Designing a nanobody against an archaeal TIGR00725 family protein

A glutamate sits on a helix near the C-terminal end of the target, a TIGR00725 family protein from Archaea. Its side chain has two chemical characters: a charged tip that accepts hydrogen bonds and a short hydrocarbon stem.

Target sequence: MHAINIGIIGGSHTDDYYCSIAYKVGELLAKKNIVVICGGKEGIMECVSKGVSDNNGIVIGILPGNDKTEGNRYLTIAMPTGIGYMRNFLIVRASDALIAIEGFSGTTSEAAFAISEGKTVVSIGDLDIKRKETDGKLIRASDPEEAVEIAISEATKHAHNKIDKSL

The binder is a 121-residue nanobody (VHH), which starts as: QVQLQESGGGLVQAGGSLRLSCTYSGQTFNIYRFGWFRQAPGKERETVATIFLVTGRLQYADAVKGRFTISRDNAKDTVYLEMNSLKPEDTAVYYCASRSVTEYGDLVDNWGQGTQVTVSS

Backbone model:
Amino acid sequence: MHAINIGIIGGSHTDDYYCSIAYKVGELLAKKNIVVICGGKEGIMECVSKGVSDNNGIVIGILPGNDKTEGNRYLTIAMPTGIGYMRNFLIVRASDALIAIEGFSGTTSEAAFAISEGKTVVSIGDLDIKRKETDGKLIRASDPEEAVEIAISEATKHAHNKIDKSL
Amino acid sequence: QVQLQESGGGLVQAGGSLRLSCTYSGQTFNIYRFGWFRQAPGKERETVATIFLVTGRLQYADAVKGRFTISRDNAKDTVYLEMNSLKPEDTAVYYCASRSVTEYGDLVDNWGQGTQVTVSS
């Protein structure tokens, strides 16, 4: 049985408010044995990674460059790719659902790609994306507990649907 | 739509116990949390207890911690509120509520009709 993967997308810069949110998201996911996928750098990515690491979870950083030491110090696995910005698609592809925390244009592009591939993005922040009825969901959550509850539920549904179609 | 039906209310002496039940039906697949709420005459509705279905996390109002327990029996499609060491100030109409995610990503609340709990001194 494959693990459930939840991607975290958010900016490389953040404030104490969103960092505490990201940390709590990481903590909650780790406690449910969810594998966390992120871009492995600073900001939201680092705050989430610390929350996961402090709670003995698994966080995988998919890095844009060639050197694994470019990843934040809380990653369980730092995976350099050398494909730069394009690595954002790998984050989405590795995830069964995603949580977006704060973020700007980069986060928006990852979320839009995920949604176009039928995956759910749960947003803590003011992310807004126009979508078709047949696309994945964009769900706004008010706090880390709500975001994690929804994301795990949606990721579990997504994983079951993929298994059914492949059979 | 989700339909919720409370039961188990009634009259009880202070120090007594009751168990409330909330049976749910309909489009329940998208529910991610249930809550118990109460409203005493002349007061605003307040949260009593919450159960998050995926993580299993429980939350309680300070006034009921250690006395009330929320639980869920998935096989019976029922959420419970075990109320012990009841006090006259626990007298209220108790409501069960659910929160779901729609296919468009909106969060929707559904409420039961309520059940009266009266605690006599």
């Amino acid at each position: 049985m494959h693990a459930i993967n939840i991607g975290i997308i958010g900016g490389s810069h953040t404030d104490d408010y969103y960092c505490s949110i990201a940390y709590k998201v990481g903590e909650l996911l780790a406690k449910k044995n969810i594998v966390v996928i992120c871009g492995g750098k600073e900001g939201i990515m680092e705050c989430v990674s610390k929350g996961v690491s402090d709670n003995n979870g698994i966080v995988i950083g998919i890095l844009p460059g060639n050197d694994k030491t470019e990843g934040n110090r809380y990653l369980t696995i730092a995976m350099p790719t050398g494909i730069g910005y394009m690595r954002n698609f790998l984050i989405v592809r590795a995830s069964d659902a995603l949580i977006a925390i704060e973020g700007f244009s980069g986060t928006t592009s990852e979320a839009a790609f995920a949604i176009s591939e039928g995956k759910t993005v749960v947003s803590i922040g003011d992310l807004d994306i126009k979508r078709k009825e047949t696309d994945g969901k964009l769900i706004r959550a008010s706090d880390p507990e709500e975001a994690v509850e929804i994301a795990i539920s949606e990721a579990t549904k997504h994983a079951h649907n993929k298994i059914d179609k492949s059979l | 739509q989700v339909q919720l039906q409370e039961s188990g209310g009634g009259l009880v002496q202070a120090g007594g116990s009751l168990r409330l039940s909330c049976t749910y039906s309909g489009q329940t697949f998208n529910i991610y949390r249930f809550g118990w709420f109460r409203q005493a005459p002349g007061k605003e509705r307040e949260t009593v207890a919450t159960i998050f279905l995926v993580t299993g996390r429980l939350q309680y109002a300070d006034a009921v911690k250690g006395r009330f327990t929320i639980s869920r029996d998935n096989a019976k499609d029922t959420v419970y509120l075990e109320m012990n060491s009841l006090k006259p100030e626990d007298t209220a109409v108790y409501y069960c509520a659910s929160r779901s995610v729609t296919e468009y990503g909106d969060l929707v609340d559904n409420w039961g009709q309520g059940t009266q709990v009266t605690v006599s001194s």

Numbering runs sequentially along each chain, without an antibody scheme, making that glutamate the target's E149. The nanobody's binding loops are CDR1, CDR2 and CDR3. All structures and outcomes here are computed rather than measured, so read every effect on binding as a prediction. Each variant is made from and compared with the working design, the best one so far.

1. What does G105S, which gives a CDR3 glycine a small polar side chain, do? Prediction: The modelled interface deteriorates. Neither the starting nanobody nor this variant has a reliable placement on the target, so no contacts can explain the result. G105 stays.

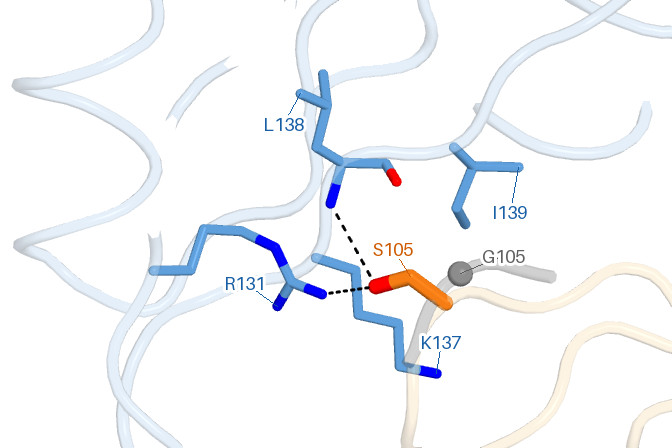
G105S is shown with the old residue in gray, the new one in orange, and target residues R131, K137, L138 and I139 in blue. These views use one predicted model apiece and draw its polar contacts as dashes; the text follows the consensus of the predictions, so the two can differ.

2. How does G105Q, a longer polar replacement at the same position, fare? Prediction: It is expected to hurt, and the binding pose remains uncertain. Glutamine, like serine, allows fewer backbone shapes than glycine, which may matter to this loop.

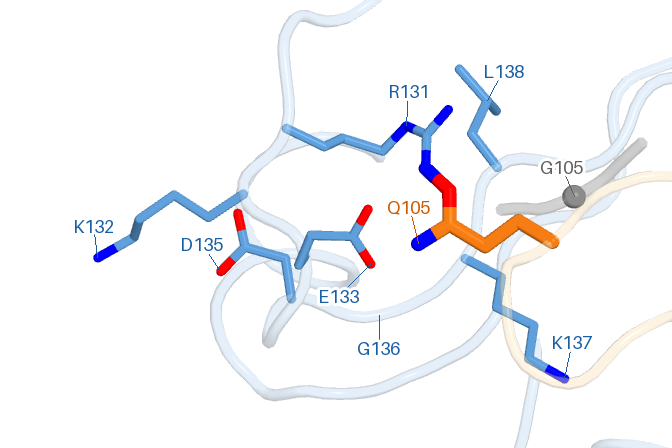
G105Q appears with nearby target residues, including R131, E133, K137 and L138.

3. What happens with Y32W in CDR1 and F52R in CDR2? Prediction: Together they make the modelled interface deteriorate. One enlarges an aromatic ring and the other trades a ring for a positive charge. With no trustworthy contacts and no separate tests, neither can be singled out.

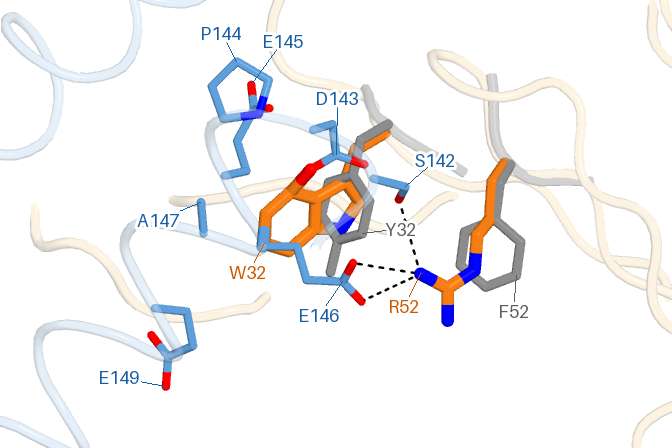
Y32W and F52R are shown near target D143, E145, E146 and E149, with the old binder laid onto the new pose.

4. What about V54S in CDR2 with E103Y in CDR3? Prediction: This pair is expected to hurt. CDR2 loses a small hydrophobic group while CDR3 swaps an acid for a ring, but the model is too unsure of the complex to say why that matters.

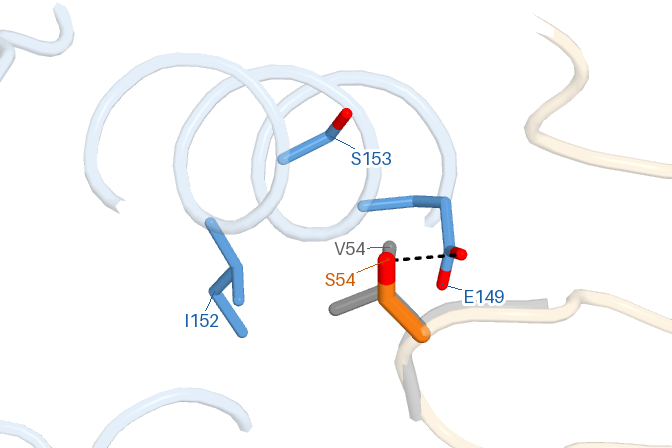
V54S is drawn beside target E149, I152 and S153.

5. What is the effect of F52N in CDR2? Prediction: The modelled interface deteriorates, again without a dependable pose. Both variants that remove the ring at binder position 52 fare worse, a tentative sign that an aromatic residue suits it.

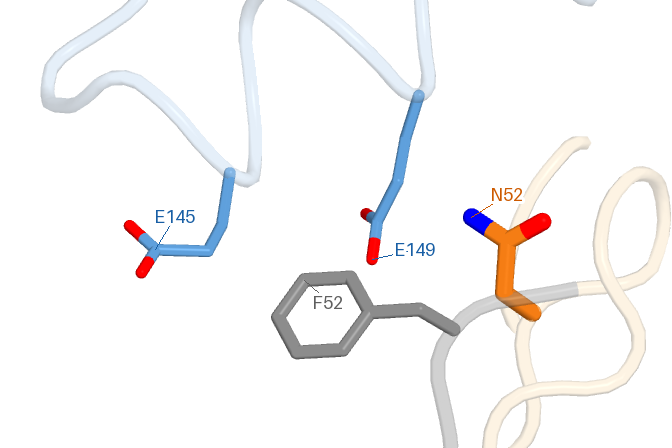
F52N is shown with target E145 and E149.

6. Does N30V in CDR1 make a difference? Prediction: Replacing this polar amide with a branched hydrophobic side chain is expected to hurt. The nanobody's placement is unresolved before and after, leaving the cause open.

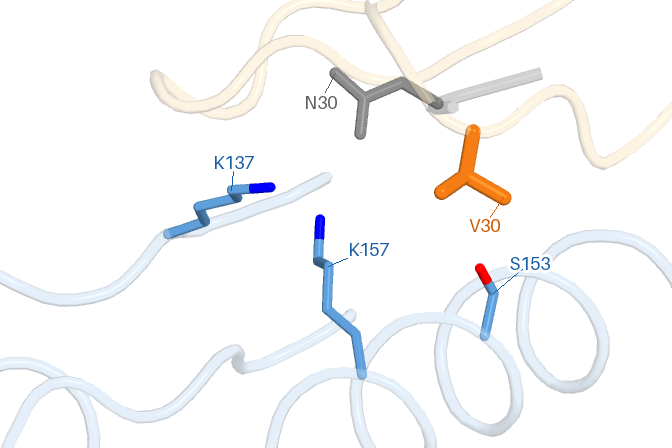
N30V appears with target K137, S153 and K157.

7. How do T55Y in CDR2 and T102L in CDR3 perform together? Prediction: The modelled interface deteriorates. Both threonines give way to larger, more hydrophobic residues, but there are no reliable contacts to show whether bulk is the problem.

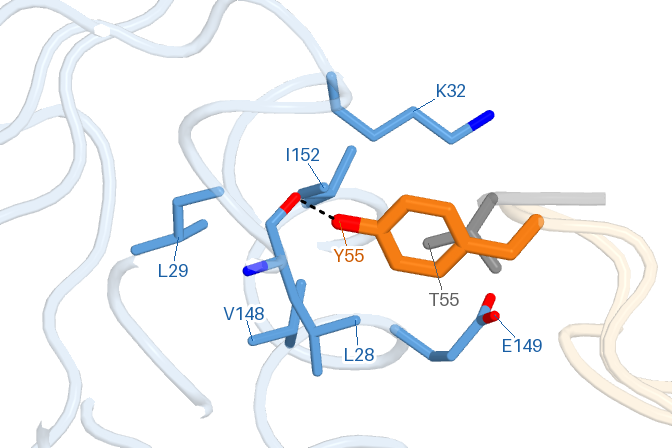
T55Y is drawn among target residues including L28, K32, V148, E149 and I152.

8. What follows from N30Y in CDR1 and T102W in CDR3? Prediction: These replacements are expected to hurt. Large rings can bury considerable surface at an interface, yet adding them here yields no well-defined complex.

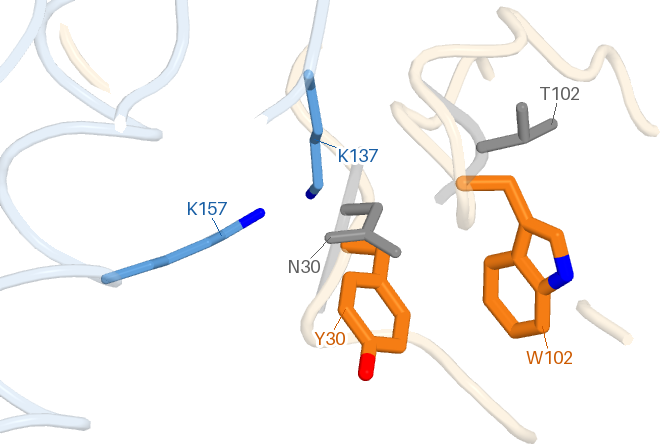
N30Y and T102W are shown with target K137 and K157.

9. What if Y104G and G105Y exchange neighboring residues in CDR3? Prediction: With the exchange, the modelled interface deteriorates. The loop's composition is unchanged, so the order of its ring and glycine presumably matters, though the pose is too uncertain to show how.

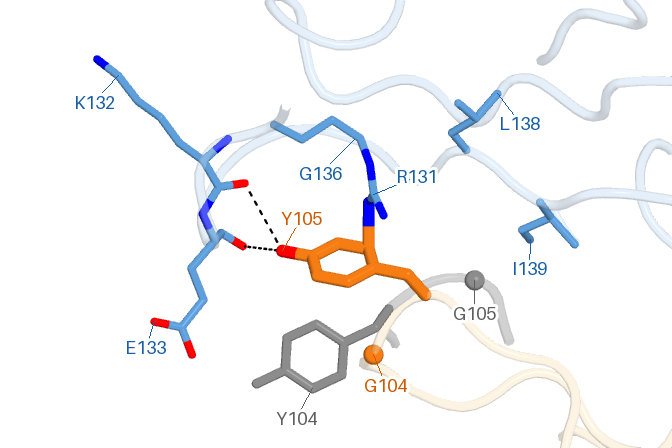
Y104G and G105Y appear near target residues including R131, E133, L138 and I139.

10. How does CDR3 respond to R99L with G105A? Prediction: The combination is expected to hurt, and no credible pose explains it. Every variant that replaces binder G105 fares worse, which suggests a role for its flexibility, although losing the charge of R99 could also contribute here. The starting sequence is still the working design.

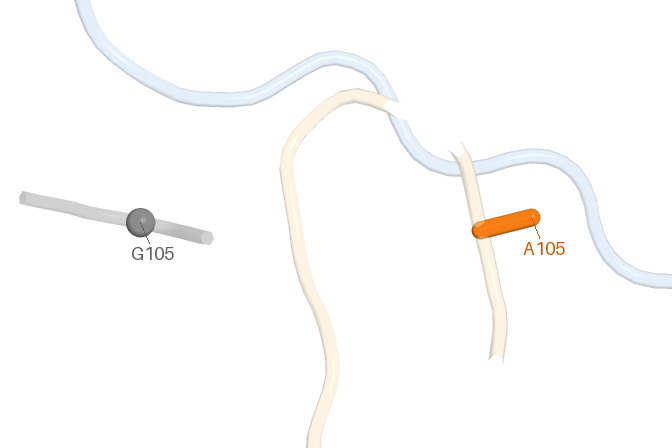
G105A is shown with the old binder laid onto the new pose and no target residue close enough to draw.

11. What happens with Y32F in CDR1 and F52Y in CDR2? Prediction: The modelled interface improves greatly. Where the placement was uncertain, the nanobody now has a defined seat on the target's helix. Binder F32 rests against target E146, E149 and I150, and binder Y52 lies against target E145 and E149. Both positions remain aromatic, one losing a hydroxyl and the other gaining one. The rings plausibly cover the glutamates' hydrocarbon stems and the neighboring isoleucine, showing how an acidic surface can offer nonpolar contact. Neither replacement is tested alone, so the credit belongs to the pair, and both enter the working design.

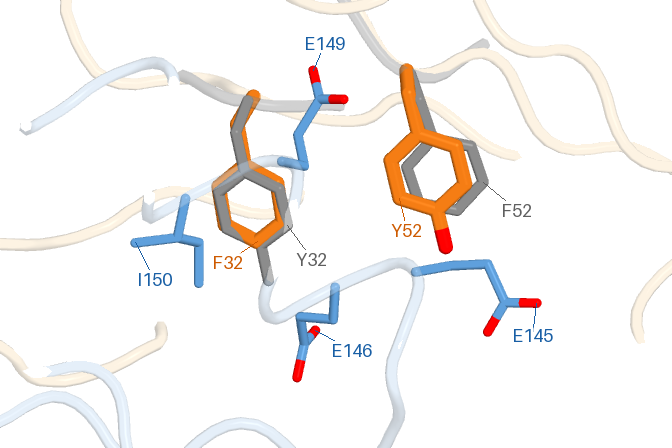
Y32F and F52Y are drawn with target E145, E146, E149 and I150.

12. What does R57L do in CDR2? Prediction: It is expected to help a great deal. The arginine touches target E145 without forming a salt bridge, whereas leucine keeps that contact and also reaches target L28. A hydrophobic side chain probably suits this spot better than an unpaired charge. Elsewhere, binder Y52 gains contact with target E146, binder Q59 meets target E145, and binder Y104 forms a hydrogen bond to target E133, so some of the benefit may come from a wider adjustment. L57 is carried forward.

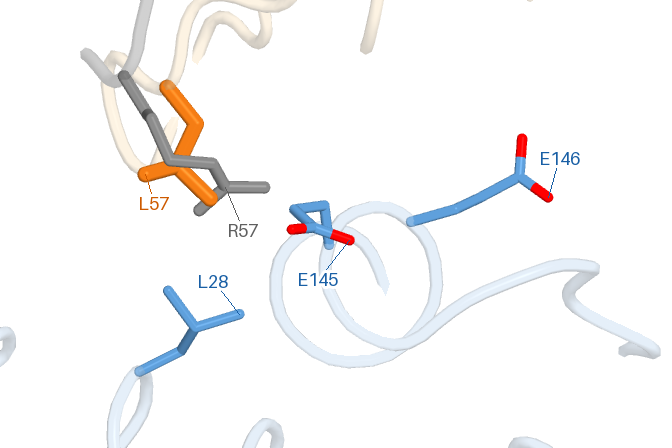
R57L is shown beside target L28, E145 and E146.

13. How do V101R and L107R, both in CDR3, fare? Prediction: The modelled interface deteriorates sharply. In the working design, V101 contacts target I139 and I150, and L107 contacts target I139. Of these contacts, only the one between position 101 and I139 survives. Binder R107 instead hydrogen-bonds to the backbone of target R140 and forms a salt bridge with target E146, while binder R33 loses its own bridge to that glutamate. Binder Y104 also lets go of target E133. A new contact from binder T55 to target V148 and a hydrogen bond from binder Q59 to target E145 do not compensate. The likely cost is uncovering a hydrophobic patch while merely exchanging one salt bridge for another. V101 and L107 stay.

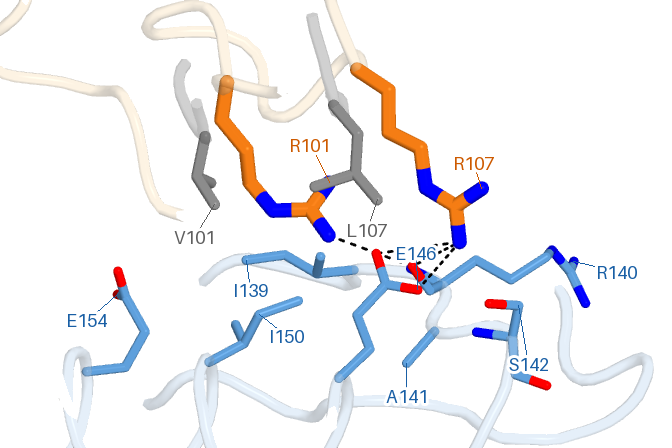
V101R and L107R appear with target residues including I139, R140, E146 and I150.

14. What comes of L57W in CDR2 with Y104Q in CDR3? Prediction: The modelled interface improves. Tryptophan retains leucine's contacts with target L28 and E145 and extends to target K32 and V148. Glutamine keeps the hydrogen bond from the binder's backbone to target R131 but gives up tyrosine's hydrogen bond and packing with target E133. Contacts from binder Y52 to target E146 and from binder Q59 to target E145 also disappear. The broad tryptophan ring may outweigh these losses, although no variant separates the replacements. Both join the working design.

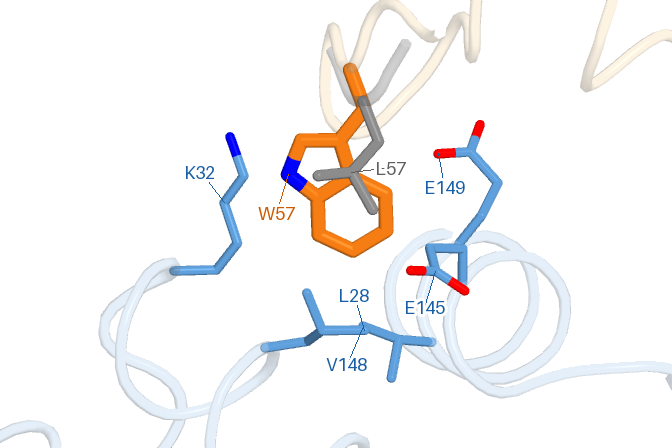
L57W is drawn with target L28, K32, E145, V148 and E149.

15. What is the effect of T55E in CDR2? Prediction: It is expected to hurt badly. Threonine nestles against target K32 and E149, hydrogen-bonding to both through its backbone and to E149 through its hydroxyl. Glutamate keeps the backbone bonds, touches target I152 and makes a salt bridge with target K32, while binder W57 gains contact with E149. However, the hydroxyl's bond is gone, a negative charge now sits close to E149, and binder V54 loses contact with target I152 and S153. Repulsion and disturbed packing probably cost more than the salt bridge returns. T55 stays.

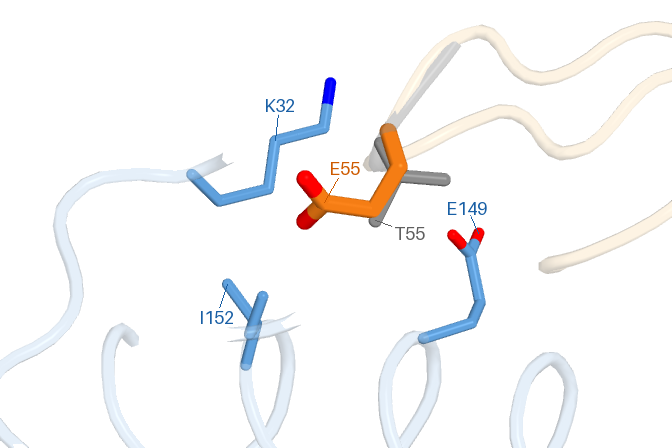
T55E is shown with target K32, E149 and I152.

The best design overall is variant 14, which differs from the start by Y32F, F52Y, R57W and Y104Q. Its interface is modelled with confidence and is predicted to be far better than that of the starting nanobody.

Final sequence: QVQLQESGGGLVQAGGSLRLSCTYSGQTFNIFRFGWFRQAPGKERETVATIYLVTGWLQYADAVKGRFTISRDNAKDTVYLEMNSLKPEDTAVYYCASRSVTEQGDLVDNWGQGTQVTVSS

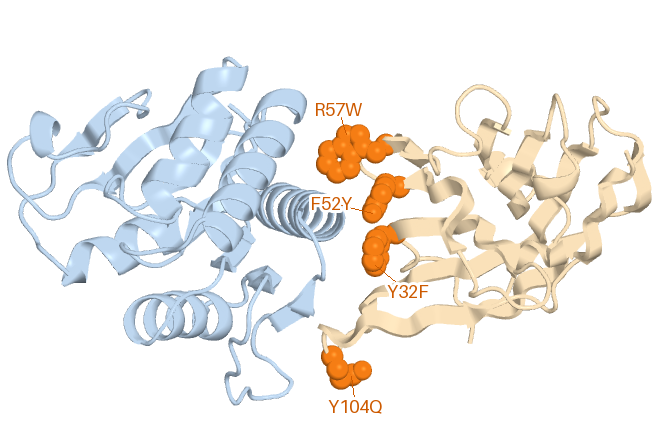
The whole final complex shows the target in pale blue and the binder in pale orange, with side chains that differ from the start as orange spheres.

What does this target want from a binder? The predictions favor aromatic rings against its acidic helix: phenylalanine at binder position 32 and tyrosine at 52, together covering target E145, E146, E149 and I150. At binder position 57 they favor a hydrophobic side chain that reaches target L28, with tryptophan, accompanied by Q104, faring best.

Target E149 is the hub of the modelled hydrogen bonds, engaging the backbone of binder L53, V54 and T55 as well as the T55 hydroxyl. Binder R33 and R99 supply positive partners for target E146, the aliphatic V101 and L107 cover target I139 and I150, and the backbone of binder position 104 holds target R131.

The predictions argue against an acid at binder position 55, against arginines at 101 and 107 together and, more tentatively, against losing the ring at 52 or the glycine at 105. They favor preserving hydrophobic cover and the hydrogen bonds around target E149 over adding a salt bridge at their expense.